# A helical minibinder against an archaeal OB domain

The target is an OB domain-containing protein from Methanomassiliicoccales.

Target sequence: MNFTIKEAPGIGVEMANVKKIVDLKDREEVTMEVEVVKIFAPREFIRKDGRPGKVRNIMVKDDTGDCRLALWDDDTDLIERLGITVGSRLRCQDCYVKQTDYGTDVGKGKKGSIALI

Starting binder: LNLSSGEVYFLVGLLMMILDAYENDPKAARFLRGYMSKSEIREMLSELFQIAGAEKEEIEKEFENND

Predicted complex (target, then binder):
Amino acid sequence: MNFTIKEAPGIGVEMANVKKIVDLKDREEVTMEVEVVKIFAPREFIRKDGRPGKVRNIMVKDDTGDCRLALWDDDTDLIERLGITVGSRLRCQDCYVKQTDYGTDVGKGKKGSIALI
Amino acid sequence: LNLSSGEVYFLVGLLMMILDAYENDPKAARFLRGYMSKSEIREMLSELFQIAGAEKEEIEKEFENND
Repeated sequence: MNFTIKEAPGIGVEMANVKKIVDLKDREEVTMEVEVVKIFAPREFIRKDGRPGKVRNIMVKDDTGDCRLALWDDDTDLIERLGITVGSRLRCQDCYVKQTDYGTDVGKGKKGSIALI
Repeated sequence: LNLSSGEVYFLVGLLMMILDAYENDPKAARFLRGYMSKSEIREMLSELFQIAGAEKEEIEKEFENND
């Protein structure tokens, strides 16, 4: 006899493990829900192989801390496409975490998603 | 000069903040011109982005291999 049967709510309820910024660990793939604090302009660069690149940093927070959210290439346009402003709340799904002595950075990969909530 | 991954990410963040101040705060811009030009900041940031972008691509490969 066992309670392994999960409730199957209709909409997205079994989504990825939602974590607070204080609980993020380096090299982890996470989902977080955050508020936008600052949006920086996108910046262009050239990769070593000559391909164009673009990067945009956003500062985000929750009730436990803050971190930097990095958007790369076509994802830099998500801000305008989704109407994201300072104060917007975001669900950042399937994002990767990088922590160092200098702070926490979270990046959206190709399989990740960002949505207004 | 060899920078750690953490130093690269820190400098990217710092220089992006400085460049934002340069572009959006005339008092900050006047102060900053005494130290570094906006074009010098852009050049440094471009090199750091190449490094950070290469690391981001390596991290993405790790996540793809875990699928």

The site spans several strands and loops, where the target's aromatic Phe40, Phe45, Trp72, Tyr96 and Tyr102 lie among many basic residues. The binder meets it with helices 1 and 3. Every structure and outcome here is computed, and nothing is measured.

Each design mutates the reference, the best binder so far. In each contact described, the binder's residue comes first and its target partner second.

## The Asp105 patch and its surroundings

Design 1 is Y9F/E23K/E57F/E62N. Tyr9 lies against Lys98 and Asp105, while Glu23 pairs with Arg43, Glu57 with Arg47 and Arg51, and Glu62 with Arg27. Binding is predicted to suffer badly. No reliable pose emerges, plausibly because the acids facing these arginines are gone.

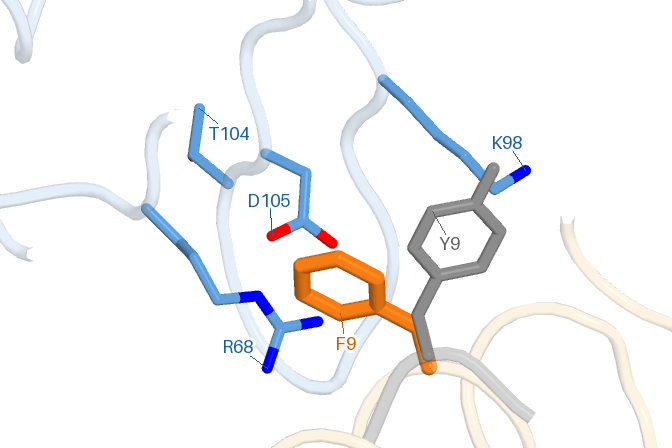
Y9F on the earlier pose near Arg68, Lys98 and Asp105, with the old side chain gray, the new one orange and target residues blue. Here and below, any dashes link polar atoms that lie close in one sampled model; the text goes by what most predictions agree on, which may be fewer bonds.

Design 2, Y9R/E55Q, changes Tyr9 again, along with Glu55, which forms a salt bridge to Lys98. The target is predicted to be engaged better than by the reference. Arg9 keeps the backbone hydrogen bond to Arg68, pairs with Asp105 and hydrogen-bonds to the backbone of Tyr102 and Thr104. Gln55 hydrogen-bonds to Lys98. The arginine's polar network may explain the gain, though neither mutation is tested alone. This becomes the reference.

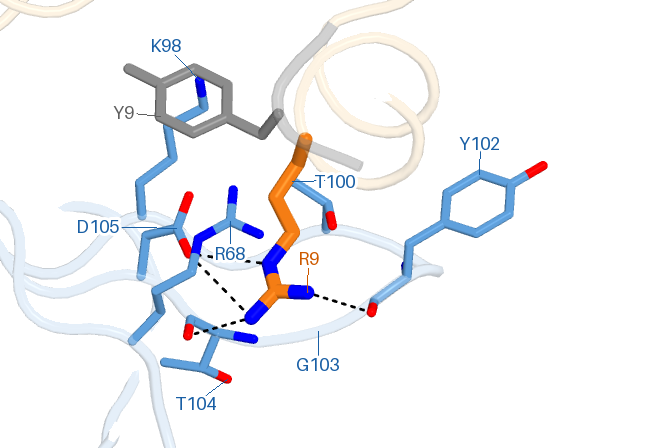
Y9R among target Arg68, Tyr102, Thr104 and Asp105.

Design 3 is R9K/F10A/V12L/F63L. Besides Arg9, it alters Phe10 against Tyr102, Val12 grazing Arg68, and Phe63 against Arg27, Glu29 and Tyr96. The modelled complex forms less readily. Lys9 still pairs with Asp105 but lacks the bonds to Tyr102 and Thr104, and Leu63 no longer reaches Arg27. Either loss could contribute.

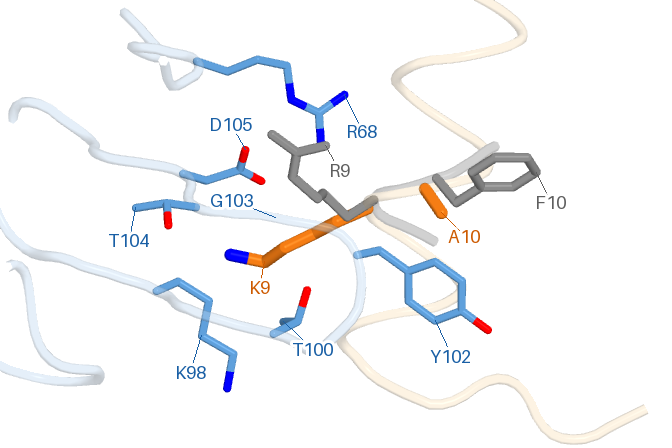
R9K/F10A near target Tyr102, Thr104 and Asp105.

Design 4, R9S/S46R/E60M/E62Q, replaces Arg9, Ser46 beside Phe45, Glu60 loosely near Lys110, and Glu62 opposite Arg27. Predicted binding is severely compromised. The binder docks differently: Ser9 has no lasting partner, and Arg46 takes over the salt bridge to Asp105. That patch seems to attract arginine even from another helix.

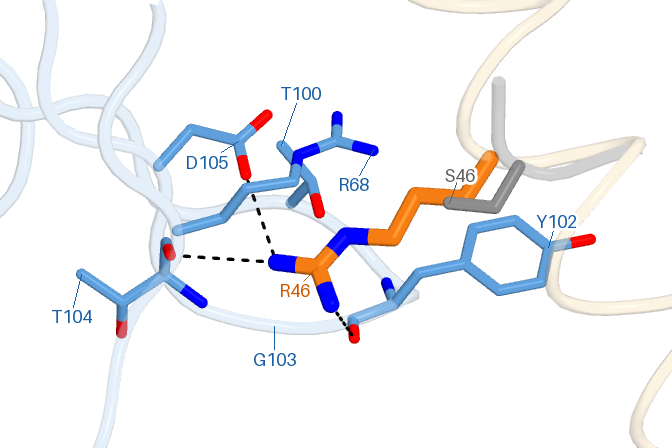
S46R near target Arg68, Tyr102 and Asp105, with the old binder laid onto the new pose.

## The Phe40 and Phe45 surface and its charged rim

Design 5 is M16I/M17Q/L45Q/E64V. Met16 touches Phe40, Asn57 and Arg68, Met17 touches Phe40, Leu45 leans on Arg43, and Glu64 pairs with Lys110. Computed engagement is far worse, with no dependable pose. Losing nonpolar cover and a charge pair together may be too much.

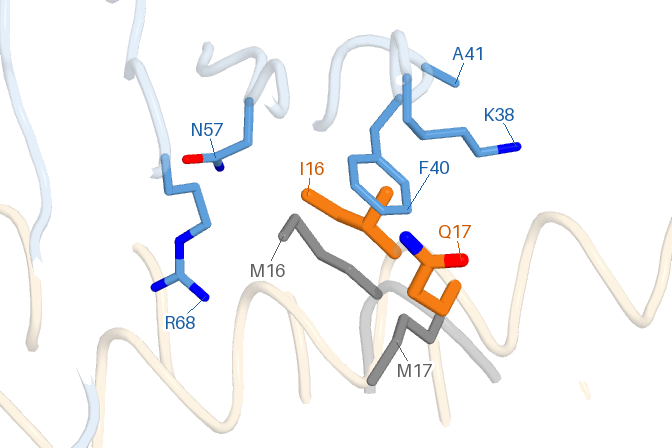
M16I/M17Q on the earlier pose, near target Phe40, Asn57 and Arg68.

Design 6, E23K/F49Y/Q55Y/E60I, alters Glu23 opposite Arg43, Phe49 against Arg43, Phe45 and Val55, Gln55 bonded to Lys98, and the loosely engaged Glu60. The complex is expected to form much less readily. Its pose is uncertain, and repulsion of Lys23 by Arg43 is one possible cause.

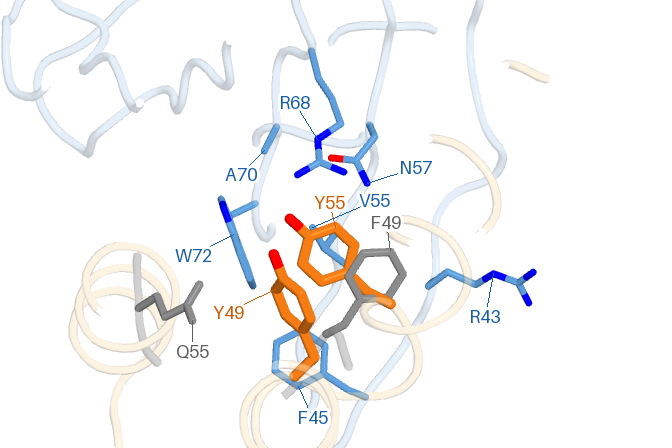
F49Y/Q55Y with target Arg43, Phe45, Val55 and Trp72.

Design 7 is G6S/E7D/M16F/F49I. Gly6 and Glu7 only brush Tyr102, while Met16 and Phe49 sit by Phe40 and Phe45 respectively. Predicted binding falls sharply. Asp7 hydrogen-bonds to Tyr102, Phe16 spreads toward Arg43 and Val55, and Ile49 trades Arg43 for Trp72. Ser5 loses its bond to Lys98, but the contacts do not clearly explain so large a drop.

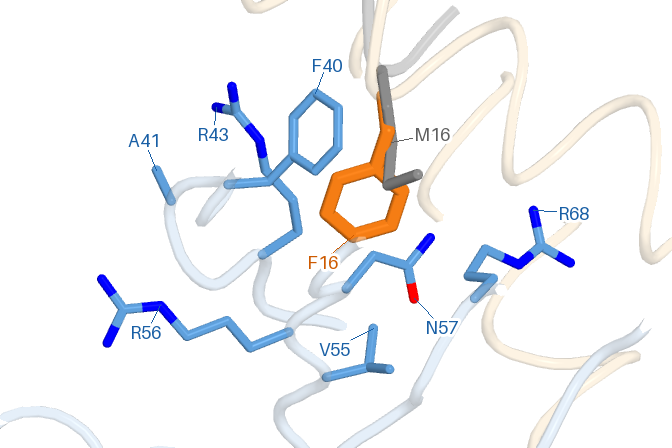
M16F near target Phe40, Arg43, Val55 and Asn57.

Design 8, E7N/F10L/A52L/E57K, changes Glu7 and Phe10 near Tyr102, Ala52 just reaching Trp72, and Glu57 paired with Arg47 and Arg51. The target is engaged far worse in the prediction. No pose can be trusted, and a lysine facing those arginines is the likeliest liability.

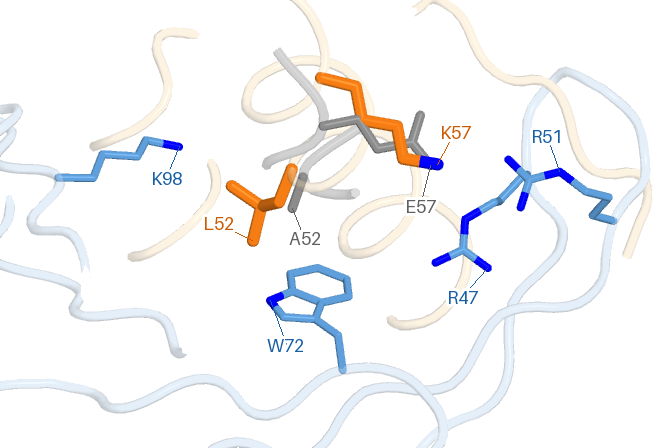
E57K/A52L on the earlier pose, with target Arg47, Arg51 and Trp72.

Design 9 is L19Q/E23Q/E62D/E64R. Leu19 and Glu23 meet Arg43, Glu62 pairs with Arg27, and Glu64 with Lys110. The modelled complex forms far less readily and has no credible pose. Neutralizing, shortening and reversing these acids probably weakens the match to the target's basic rim.

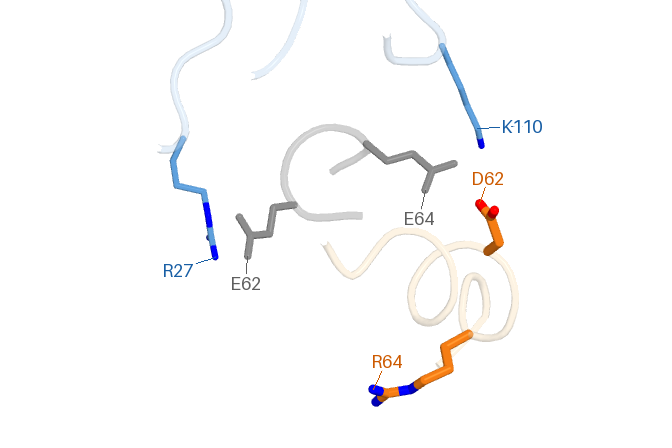
E62D/E64R on the earlier pose, facing target Arg27 and Lys110.

Design 10, R9F/F49S/K56M/F63Y, replaces Arg9 at Asp105, Phe49 at Phe45, Lys56 on Trp72 and Phe63 by Tyr96. The set is predicted to be roughly neutral, and the reference stays. The pose shifts, Phe9 rests against Lys98 and Asp105, and Ser49 still touches Phe45. Met56 adds Tyr96, and Tyr63 hydrogen-bonds to the Arg27 backbone. These gains may offset the losses, so neither Arg9 nor Phe49 seems indispensable.

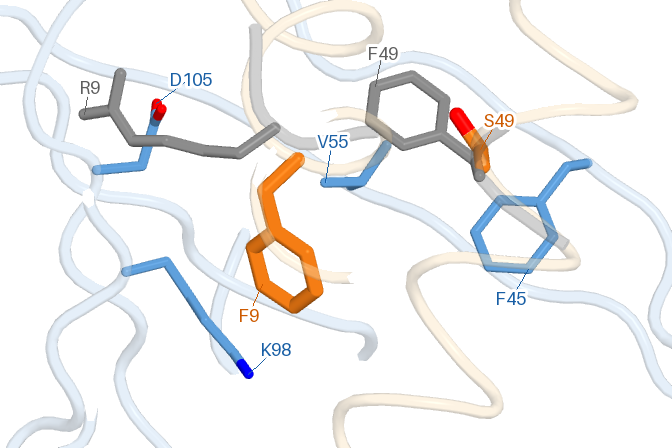
R9F/F49S near target Phe45, Val55, Lys98 and Asp105, with the old binder laid onto the new pose.

## Around Arg43

Design 11, M16N/F49D, puts polar residues where Met16 touches Phe40 and Phe49 touches Arg43, Phe45 and Val55. Predicted engagement is far worse. The binder adopts another pose, with Asn16 lacking steady contact and Asp49 beside Tyr102. Too little nonpolar surface may remain to hold the original placement.

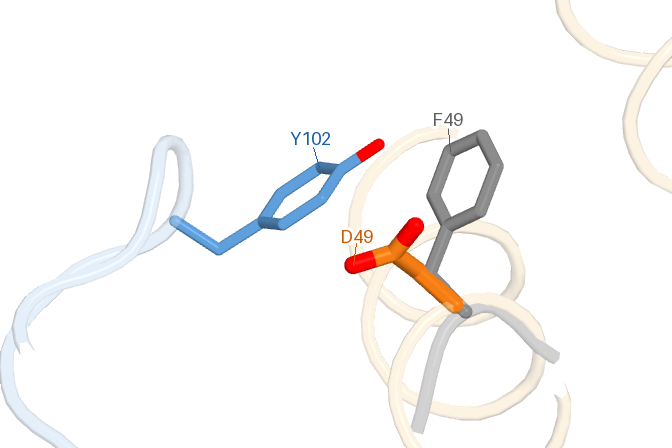
F49D by target Tyr102, with the old binder laid onto the new pose.

Design 12, L19Y/E64V, changes Leu19 against Arg43 and Glu64 paired with Lys110. The complex is computed to form much less readily. Tyr19 still meets Arg43, but Leu45 no longer does, and Val64 has no stable partner. Both the bulkier ring and the missing charge are suspects.

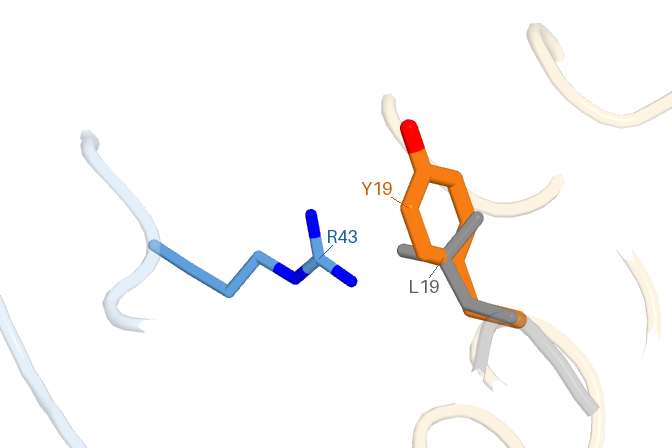
L19Y beside target Arg43.

Design 13, M16N/Q55D, revisits Met16 at Phe40 and Gln55 at Lys98. Predicted binding is about unchanged, so the reference is kept. Asn16 touches Phe40 and hydrogen-bonds to Arg43, while Asp55 forms a salt bridge to Lys98. Asparagine thus seems acceptable at position 16 when the pose holds.

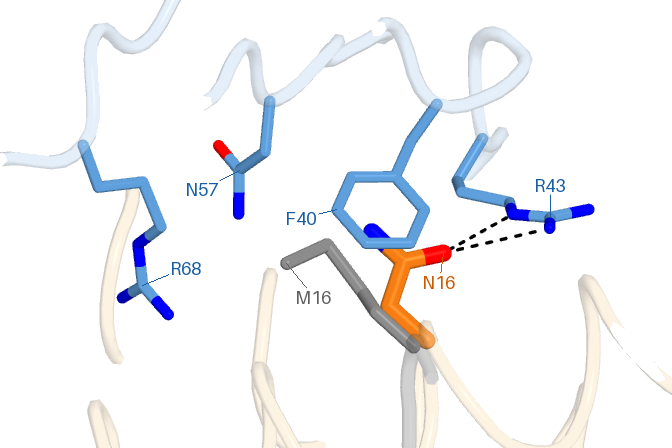
M16N near target Phe40, Arg43 and Asn57.

Design 14, L19S/E62H, replaces Leu19 on Arg43 and Glu62 opposite Arg27. Modelled engagement is much poorer than the reference's. Ser19 hydrogen-bonds to Arg43, but Glu23 loses its salt bridge there and His62 hardly reaches Arg27. The new bond apparently cannot repay the lost charge pairs.

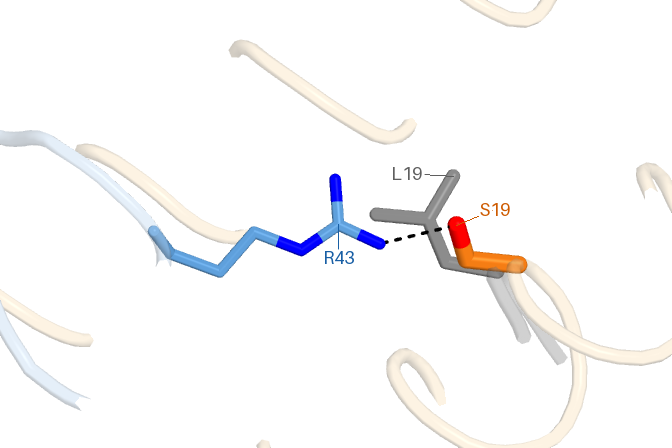
L19S beside target Arg43.

Design 15, S5R/F49K, alters Ser5, which hydrogen-bonds to Lys98, and Phe49 beside Arg43 and Phe45. The complex is expected to form far less readily. The binder relocates, with Arg5 grazing Ile46 and Lys48 and Lys49 bonding to Tyr102. Both new cations would have faced basic residues, which may drive the move.

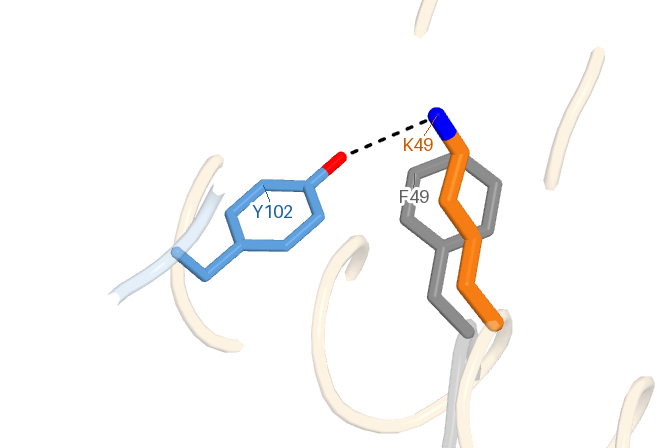
K at position 49 (F49K) by target Tyr102, with the old binder laid onto the new pose.

## Trp72 and the neighboring contacts

Design 16 is M16N/F49D/A52L/G53A. Met16 and Phe49 sit by Phe40 and Phe45, while Ala52 and Gly53 scarcely reach Trp72. The combination is predicted to boost binding and becomes the reference. Leu52 now rests on Trp72, and Ala53 on Phe45 and Trp72. Asn16 hydrogen-bonds to Arg43 and Asn57, and Asp49 pairs with Arg43 as Glu23 lets go.

Only A52L/G53A separates this from design 11, so that pair accounts for the rescue. Its nonpolar contacts probably hold helix 3 where the polar residues can find their partners, and alanine also favors a helix more than glycine does.

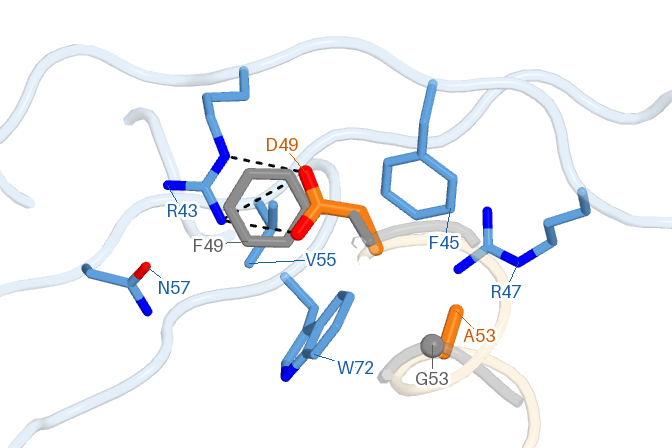
F49D/G53A among target Arg43, Phe45, Val55 and Trp72.

Design 17, R9I/F10E/L19F/E62A, changes Arg9 paired with Asp105, Phe10 on Tyr102, Leu19 now just skimming Arg43, and Glu62 paired with Arg27. Predicted engagement is far worse. Ile9 and Glu10 stay in contact, but Phe19 and Ala62 have no lasting partners. The lost salt bridges are a likely cost.

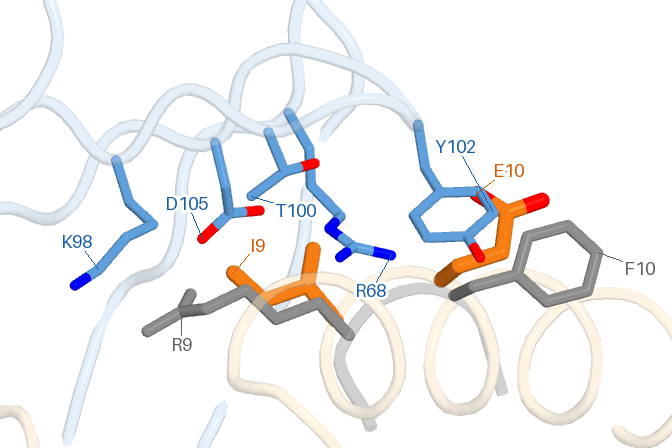
R9I/F10E near target Lys98, Tyr102 and Asp105.

Design 18 is F10Y/L19M/D20E/L52F. Phe10 meets Tyr102, Leu19 is near Arg43, Asp20 pairs with Lys38 and touches Phe40, and Leu52 lies on Trp72. The modelled complex forms much less readily. Tyr10 keeps Tyr102, Met19 loses touch, Glu20 keeps Lys38 but not Phe40, and Phe52 reaches Ala70 as well as Trp72. These modest changes leave the large decline unexplained.

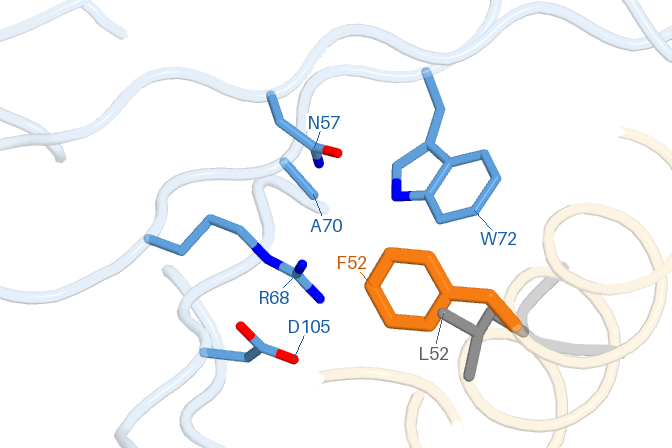
L52F near target Ala70 and Trp72.

## What the target wants

Design 16 is the best overall, carrying Y9R/E55Q and M16N/F49D/A52L/G53A. It is predicted to bind far better than the starting binder, with a confidently modelled interface.

Final sequence: LNLSSGEVRFLVGLLNMILDAYENDPKAARFLRGYMSKSEIREMLSELDQILAAQKEEIEKEFENND

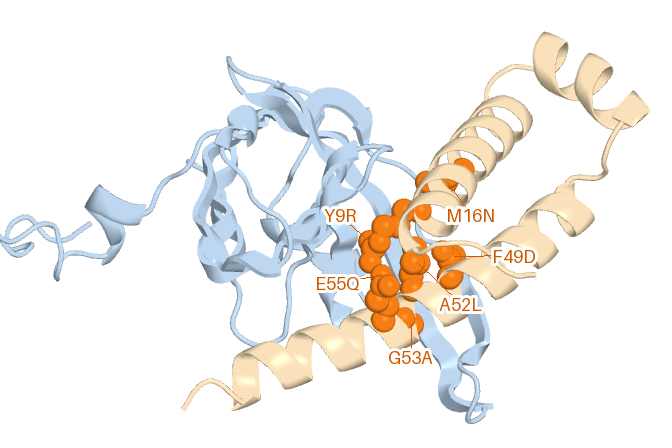
The final complex, with the target pale blue, the binder pale orange and side chains that differ from the start as orange spheres.

The predictions favor nonpolar cover for the target's aromatics: binder Phe10 on Tyr102, Met17 on Phe40, Leu52 and Ala53 around Trp72 and Phe45, and Ile59 and Phe63 on Tyr96. With Leu52 and Ala53 present, Asn16 and Asp49 suit the target's Arg43. Arginine at binder position 9 suits the target's Asp105, although phenylalanine is tolerated in one combination.

They also favor acids along the basic rim: binder Asp20 for Lys38, Glu57 for Arg47 and Arg51, and Glu62 for Arg27. Every design that changes binder Leu19, Glu23, Glu57, Glu62 or Glu64 fares far worse, though always alongside other mutations. The predictions argue against placing cations opposite that rim, and against making both positions 16 and 49 polar without added nonpolar support near the target's Trp72.